Scientist: The target is a DUF559 domain-containing protein: MQRQWTRARQLRNASTDAERRLWYFLRRRQLAGHRFRRQYPLAGYIVDFICVPARLVIELDGGQHLDAIEYDERRSAALQREGYRVLRFWNDDVLLRTDDVMREIFRVLEEKSEA

The starting nanobody, numbered sequentially along its chain, is: QVQLVETGGGLVQAGGSLRLSCAASGRTSSISNMAWFRQAPGTEREFVALINVPGGARYADSVKGRFVISRDNDKNMAYLQMNSLKSEDTAIYYCGAVTYSIADYYYPPERYDYWGQGTQVTVSS

This is the structural model for those sequences.
Amino acid sequence: MQRQWTRARQLRNASTDAERRLWYFLRRRQLAGHRFRRQYPLAGYIVDFICVPARLVIELDGGQHLDAIEYDERRSAALQREGYRVLRFWNDDVLLRTDDVMREIFRVLEEKSEA
Amino acid sequence: QVQLVETGGGLVQAGGSLRLSCAASGRTSSISNMAWFRQAPGTEREFVALINVPGGARYADSVKGRFVISRDNDKNMAYLQMNSLKSEDTAIYYCGAVTYSIADYYYPPERYDYWGQGTQVTVSS
Repeated sequence: MQRQWTRARQLRNASTDAERRLWYFLRRRQLAGHRFRRQYPLAGYIVDFICVPARLVIELDGGQHLDAIEYDERRSAALQREGYRVLRFWNDDVLLRTDDVMREIFRVLEEKSEA
Repeated sequence: QVQLVETGGGLVQAGGSLRLSCAASGRTSSISNMAWFRQAPGTEREFVALINVPGGARYADSVKGRFVISRDNDKNMAYLQMNSLKSEDTAIYYCGAVTYSIADYYYPPERYDYWGQGTQVTVSS
């Protein structure tokens, strides 16, 4: 019993830490002047991070074996119908490979700005 | 769209090493996860390893500690370094790619959008 919710708390803490870490690098237009927002309502969902002018959504995942593949597919399809590209990163990518995460976000942002 | 071509397969003695390569071409900017699967005769395609764009990797239990997946995003290449090979590693190895990342570390084979033709790895005892 107590071992089970301890694991769930550890997973939630890592998700919260990853969200805070990514926000630290996205906030205040510090990534090439792009404005990101957190916990933004779009297409009936609340997305983790969004840059509206670039039509880019960023989602963080804990990497659990979830029976929610169909839900995630519907979510992604709904966001894409609104014209958004969805980038997903694992929480441990943000925590352990932050520079690589930021490089990919920047690459995608530059791809749209050059169009 | 995307084409995947595997190279590097061959015949190797047990305990030996082999490095597989997967070259992606076409609309490669949409590729997210890349993975290796393998299939022995009379079996279903089996997950071996995957790697995401930032370099996060996951492995099947049967290959952990022996195989290393890596990728070069600038060259659109994925690699599988196979060490300490065993006869049960004998199979056709397939490279797979997904154009969208959906929350899971593991995707079942039917979720992969593109596959290569496969490359044979044969481990002799």

All structures and binding outcomes here are computed predictions, and none comes from an assay.

The first mutant is Y105G, in CDR3, where the tyrosine rests against the target's W90. What happens?

Colleague: Predicted affinity rises, and this becomes the parent sequence. Glycine only grazes W90, so the contacts don't explain the gain; perhaps the loop settles more easily without the ring.

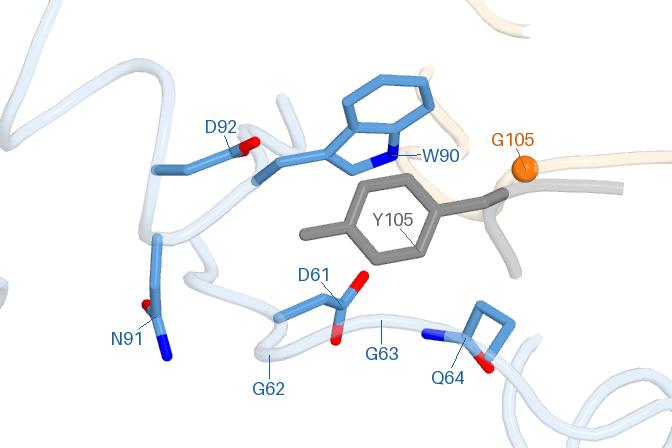
Y105G near the target's W90, with the old side chain in gray, the new one in orange and target residues in blue. In every panel, a dashed line is a polar contact in that particular model; only those that persist from model to model count as bonds in the text.

Scientist: What about P54A in CDR2? The proline nestles against the target's F89, D93, D100 and V101.

Colleague: The calculation disfavors it. Alanine keeps F89 and D93 but loses D100 and V101, suggesting that the proline ring fills this spot better.

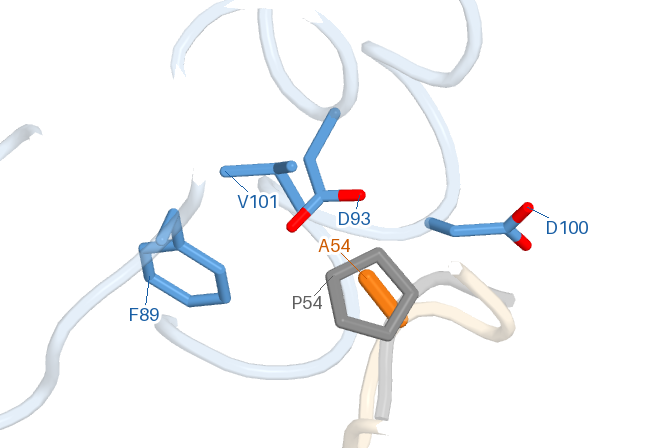
P54A with the target's F89, D93, D100 and V101.

Scientist: In CDR1, S29 hydrogen-bonds to the target's E111 and, through backbone, to R85 and R107. How does S29T fare?

Colleague: Predicted affinity is about the same, so serine stays. Threonine merely brushes R107, while the binder's Y106 gains contact with the target's I69. Either that compensates or the lost bonds matter little.

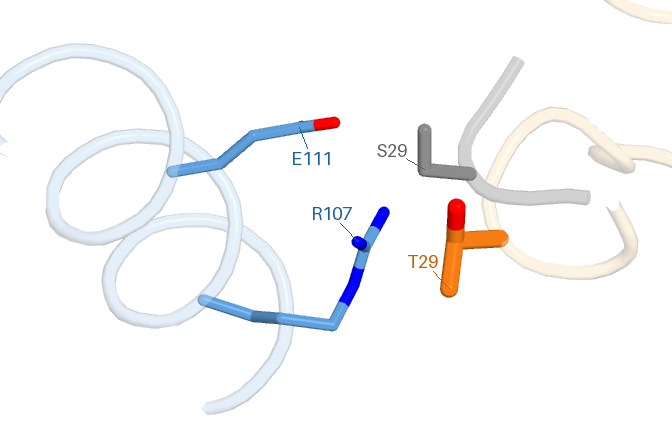
S29T with the target's R107 and E111.

Scientist: G56 in CDR2 lightly touches the target's W90, D93 and R97. And G56L?

Colleague: It is expected to be a far weaker binder, with no reliable placement on the target. There may be no room for a side chain, or the turn may need glycine's backbone freedom.

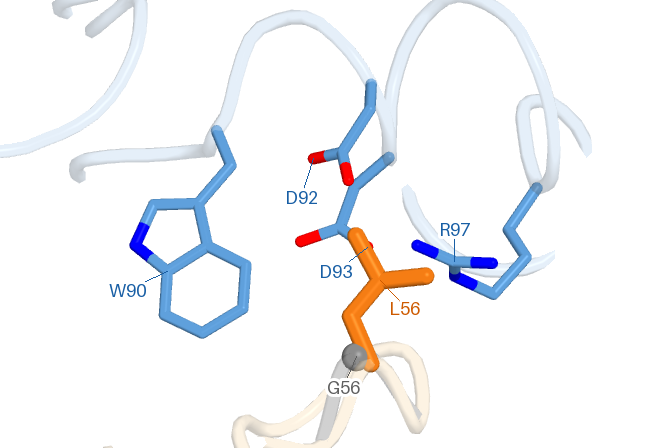
G56L laid onto the parent's pose, near the target's W90, D92, D93 and R97.

Scientist: D104S changes a CDR3 aspartate that skims the target's D61, Q64 and W90. Does that matter?

Colleague: Predicted affinity hardly moves, and the parent sequence stands. Serine makes similarly faint contact, with R88 and W90, so the position seems to contribute little in this parent.

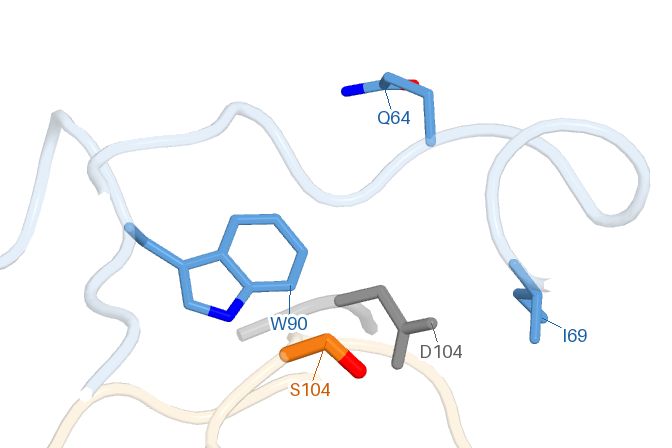
D104S with the target's Q64, I69 and W90.

Scientist: What does G55Q do? That CDR2 glycine just reaches the target's R97.

Colleague: Predicted affinity falls steeply, and the complex is no longer modelled with confidence. So faint a contact cannot account for that; the turn itself may depend on glycine.

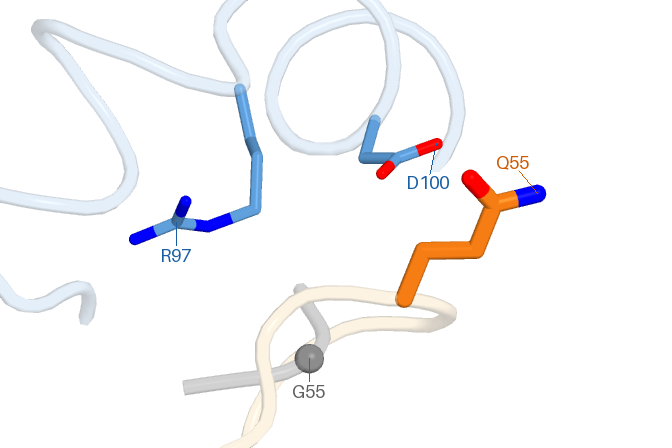
G55Q with the target's R97 and D100.

Scientist: Next is V53F, in CDR2, where valine leans on the target's E104.

Colleague: The calculation strongly disfavors it and finds no dependable binding position. An aromatic ring is probably too bulky against that helix.

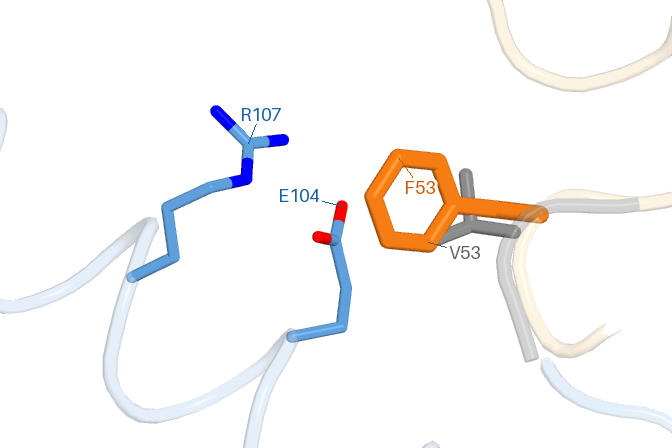
V53F with the target's E104 and R107.

Scientist: And G56T, at the glycine lying loosely by the target's W90, D93 and R97?

Colleague: That is a much poorer predicted binder, with no trustworthy pose. Threonine is smaller than leucine and polar, so the trouble may be the loss of glycine itself.

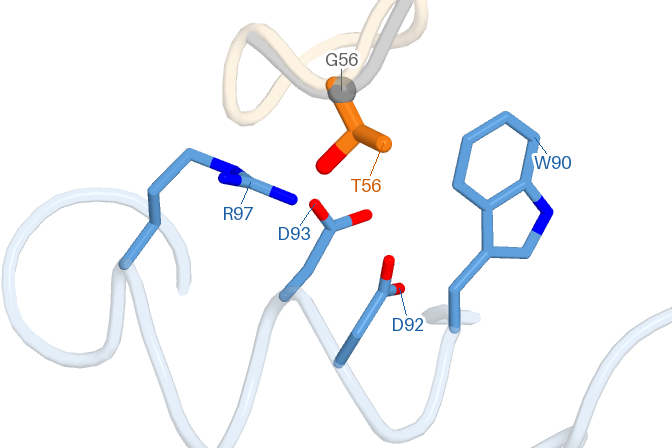
G56T laid onto the parent's pose, near the target's W90, D92, D93 and R97.

Scientist: In CDR3, A103 has glancing contact with the target's D61, Q64, R88 and W90. What comes of A103R?

Colleague: Predicted affinity is higher, and the change joins Y105G in the parent sequence. Arginine forms salt bridges with the target's D61 and D72 and hydrogen-bonds to Q64, which apparently outweighs the like charge of nearby R88. The binder's I102 also gains a backbone hydrogen bond to the target's W90, and its Y106 replaces Y107 against the target's I69.

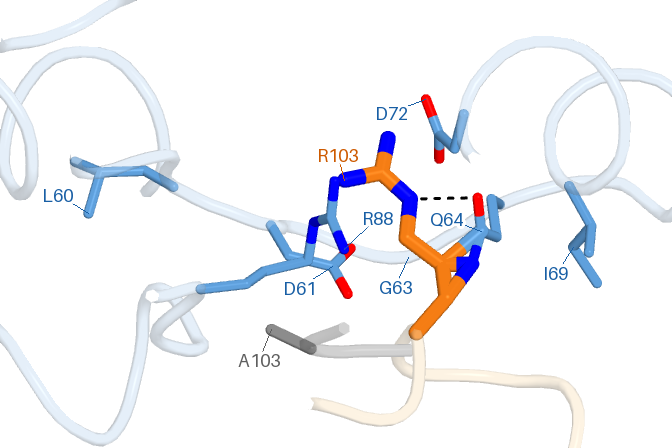
A103R with the target's D61, Q64, D72 and R88.

Scientist: How about I102K, at the CDR3 residue making that backbone bond to W90?

Colleague: Predicted affinity falls. The binder shifts, leaving lysine only faintly touching the target's R88. The binder's Y100 gains contact with the target's L87 and its D104 a backbone bond to W90, but its G56 loses a bond to D93 and its S101 lets go of R88. A positive charge near R88 may unsettle the loop.

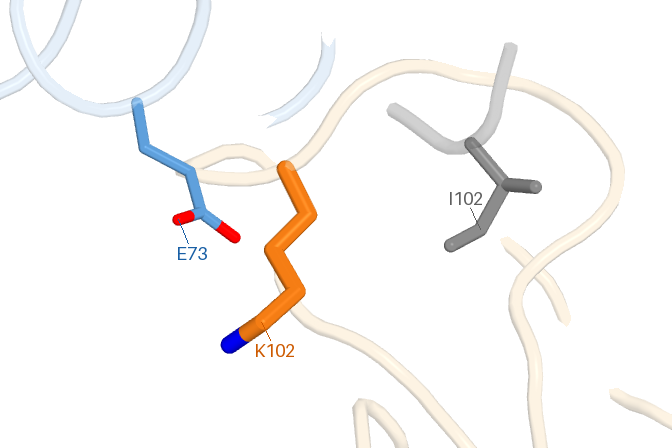
I102K near the target's E73, with the old binder laid onto the new pose.

Scientist: R58 in CDR2 lies against the target's W90 and forms a salt bridge with D92. What of R58N?

Colleague: It is expected to be a much weaker binder, and its placement becomes uncertain. Short, neutral asparagine presumably can neither cover the tryptophan nor pair charges with D92.

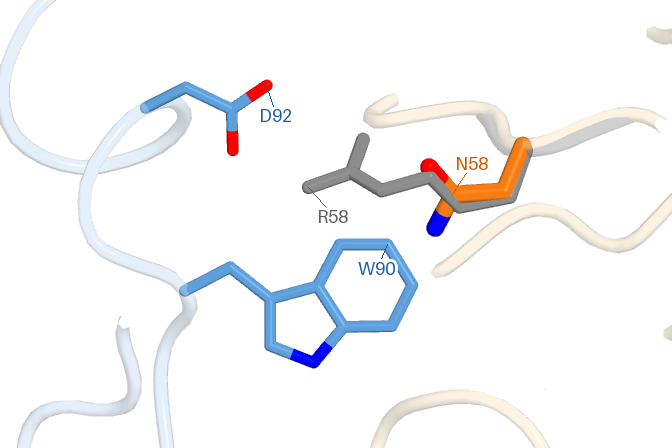
R58N laid onto the parent's pose, beside the target's W90 and D92.

Scientist: L50, also in CDR2, presses on the target's W90 too. What happens with L50Q?

Colleague: Predicted affinity is far lower, and no convincing complex emerges. A polar amide is likely a poor substitute for leucine against the tryptophan ring.

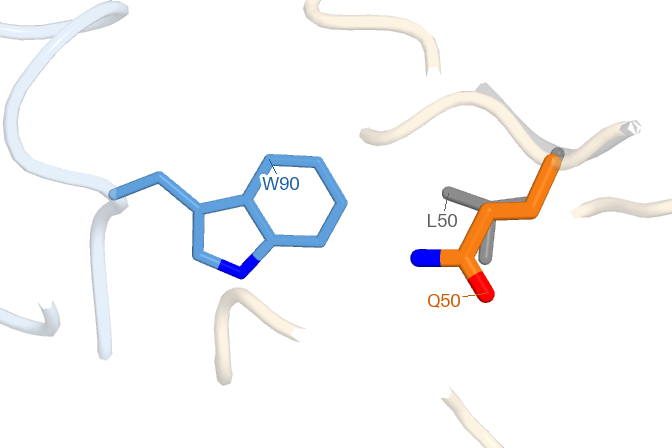
L50Q laid onto the parent's pose, beside the target's W90.

Scientist: The binder's D104 now touches the target's G63 and W90 and has a backbone hydrogen bond to D61. And D104V?

Colleague: The calculation disfavors it. Valine meets the target's R88 and W90, but the pose moves, and the binder's S101 and I102 lose their bonds to R88 and W90. Serine was tolerated in an earlier parent, so valine's branched, nonpolar shape may matter more than the lost charge.

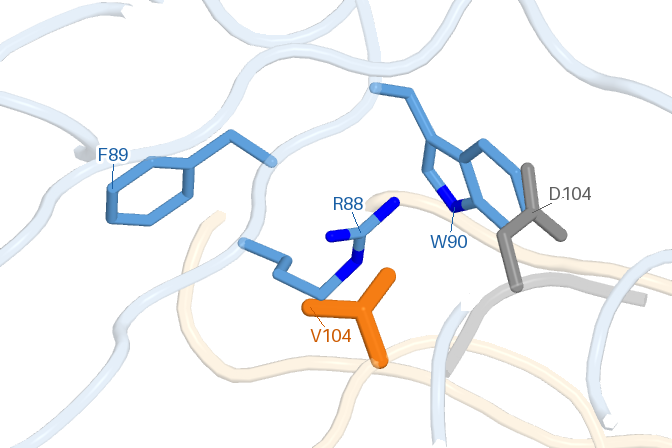
D104V with the target's R88, F89 and W90, the old binder laid onto the new pose.

Scientist: R103Y replaces the CDR3 arginine that engages the target's D61, Q64 and D72. How does it compare?

Colleague: It is a poorer predicted binder. Tyrosine keeps only contact with D72, and the binder repositions. Its I102 reaches the target's S76 and Q80, but the bonds to R88 and W90 go, and its D104 nears the like-charged target D93. With alanine also behind arginine, positive charge seems to count here more than bulk.

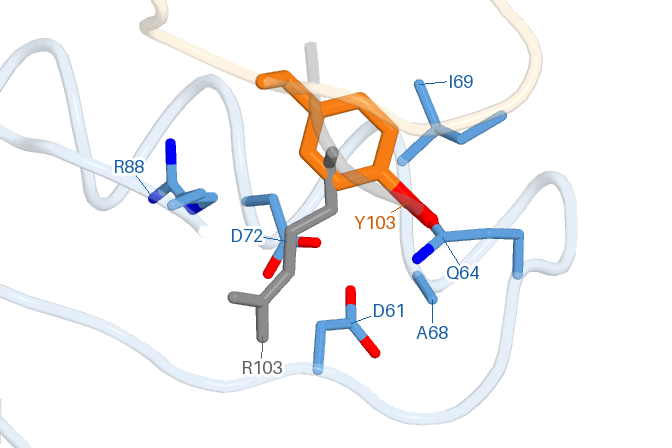
R103Y with the target's D61, Q64, D72 and R88, the old binder laid onto the new pose.

Scientist: What about L50E, at the leucine against the target's W90?

Colleague: Predicted affinity falls sharply, with no credible pose. Burying a charge is costly, and together with glutamine this suggests that the site needs a hydrophobic side chain.

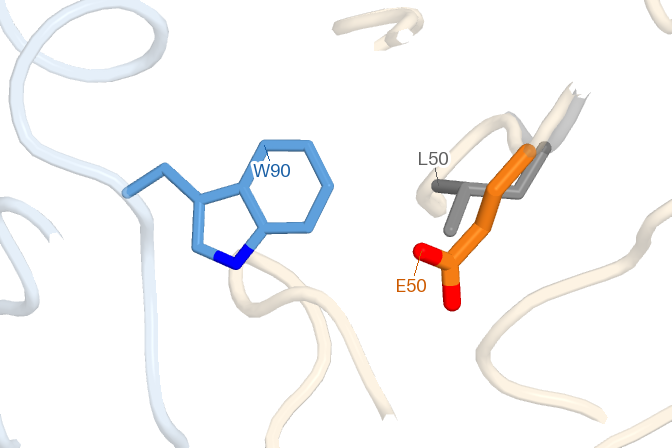
L50E laid onto the parent's pose, beside the target's W90.

Scientist: And P54R, where proline sits among the target's F89, D93, D100 and V101?

Colleague: It is heavily disfavored by the calculation, which cannot place it reliably. Despite the nearby aspartates, arginine is probably too large. Alanine also fell short, so proline's size and rigidity both seem useful.

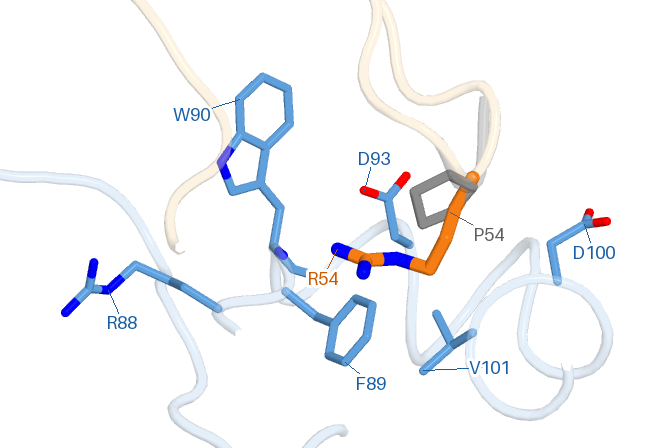
P54R laid onto the parent's pose, among the target's F89, D93, D100 and V101.

Scientist: In this parent, G56 makes a backbone hydrogen bond to the target's D93. What does G56A do?

Colleague: Predicted affinity is much lower, and the binding position is unresolved. Even a methyl group fares like leucine and threonine, pointing to a very tight fit or a backbone shape that needs glycine.

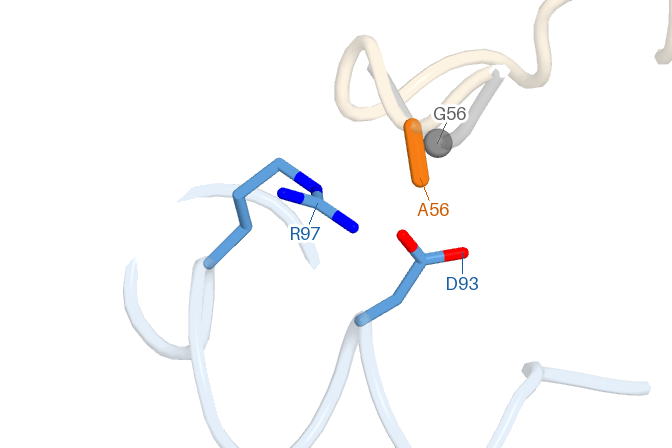
G56A laid onto the parent's pose, near the target's D93 and R97.

Scientist: Y106 in CDR3 lies along the target's L66 and I69. How is Y106Q?

Colleague: Predicted affinity is essentially unchanged, and tyrosine stays. Glutamine only brushes L66, so this hydrophobic contact appears dispensable.

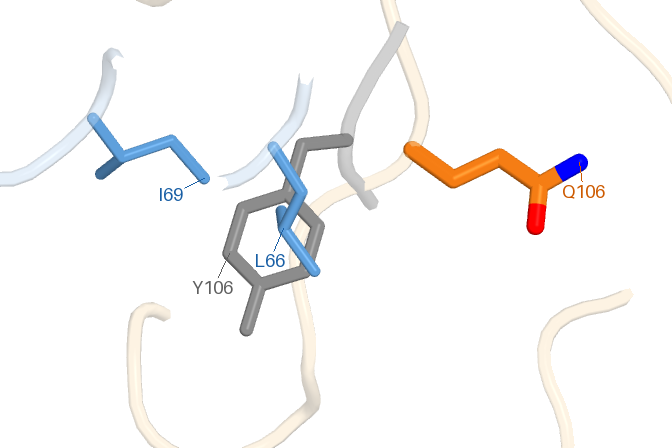
Y106Q with the target's L66 and I69.

Scientist: N52 in CDR2 hydrogen-bonds to the target's D93. What happens with N52S?

Colleague: The calculation favors it, and it enters the parent sequence. Serine keeps the D93 bond and also sits against the target's W90. The shorter side chain may let the loop fit more closely.

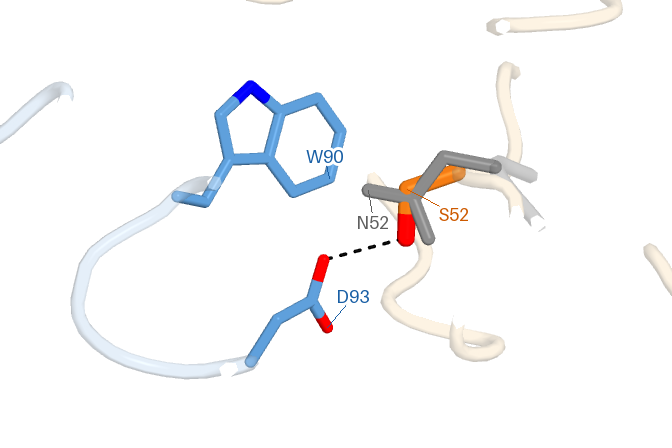
N52S with the target's W90 and D93.

Scientist: Which design is best overall?

Colleague: The one combining Y105G, A103R and N52S. Its predicted affinity is far higher than at the start, and its interface is confidently modelled: QVQLVETGGGLVQAGGSLRLSCAASGRTSSISNMAWFRQAPGTEREFVALISVPGGARYADSVKGRFVISRDNDKNMAYLQMNSLKSEDTAIYYCGAVTYSIRDGYYPPERYDYWGQGTQVTVSS

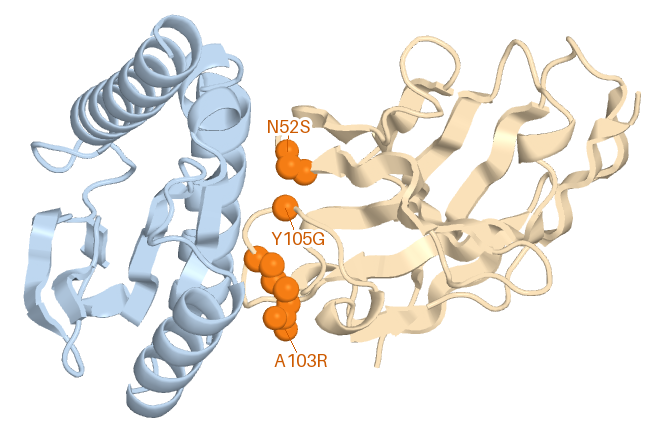
The final complex, with the target in pale blue, the binder in pale orange and side chains that differ from the start as orange spheres.

Scientist: So what does this target want from a binder?

Colleague: The predictions favor an interface carried by CDR2, around the target's W90, D92 and D93. That means hydrophobic L50 against W90, a small hydrogen-bonding S52 for D93, and long, positive R58 across W90 to D92. Compact V53 suits the target's E104, and P54 fits by F89 and V101. Binder positions 55 and 56 are best left as glycine.

In CDR3, they favor glycine over tyrosine at 105 and arginine at 103, apparently for the target's D61 and D72, though those salt bridges are not among the final model's main contacts. The binder's R111 pairs with the target's E73, but was never varied. Binder positions 29 and 106 look more forgiving.

The calculations argue against polar residues at binder position 50, bulk at 53 to 56, shortening R58, and changes such as I102K or D104V that displace CDR3 from the target's R88 and W90.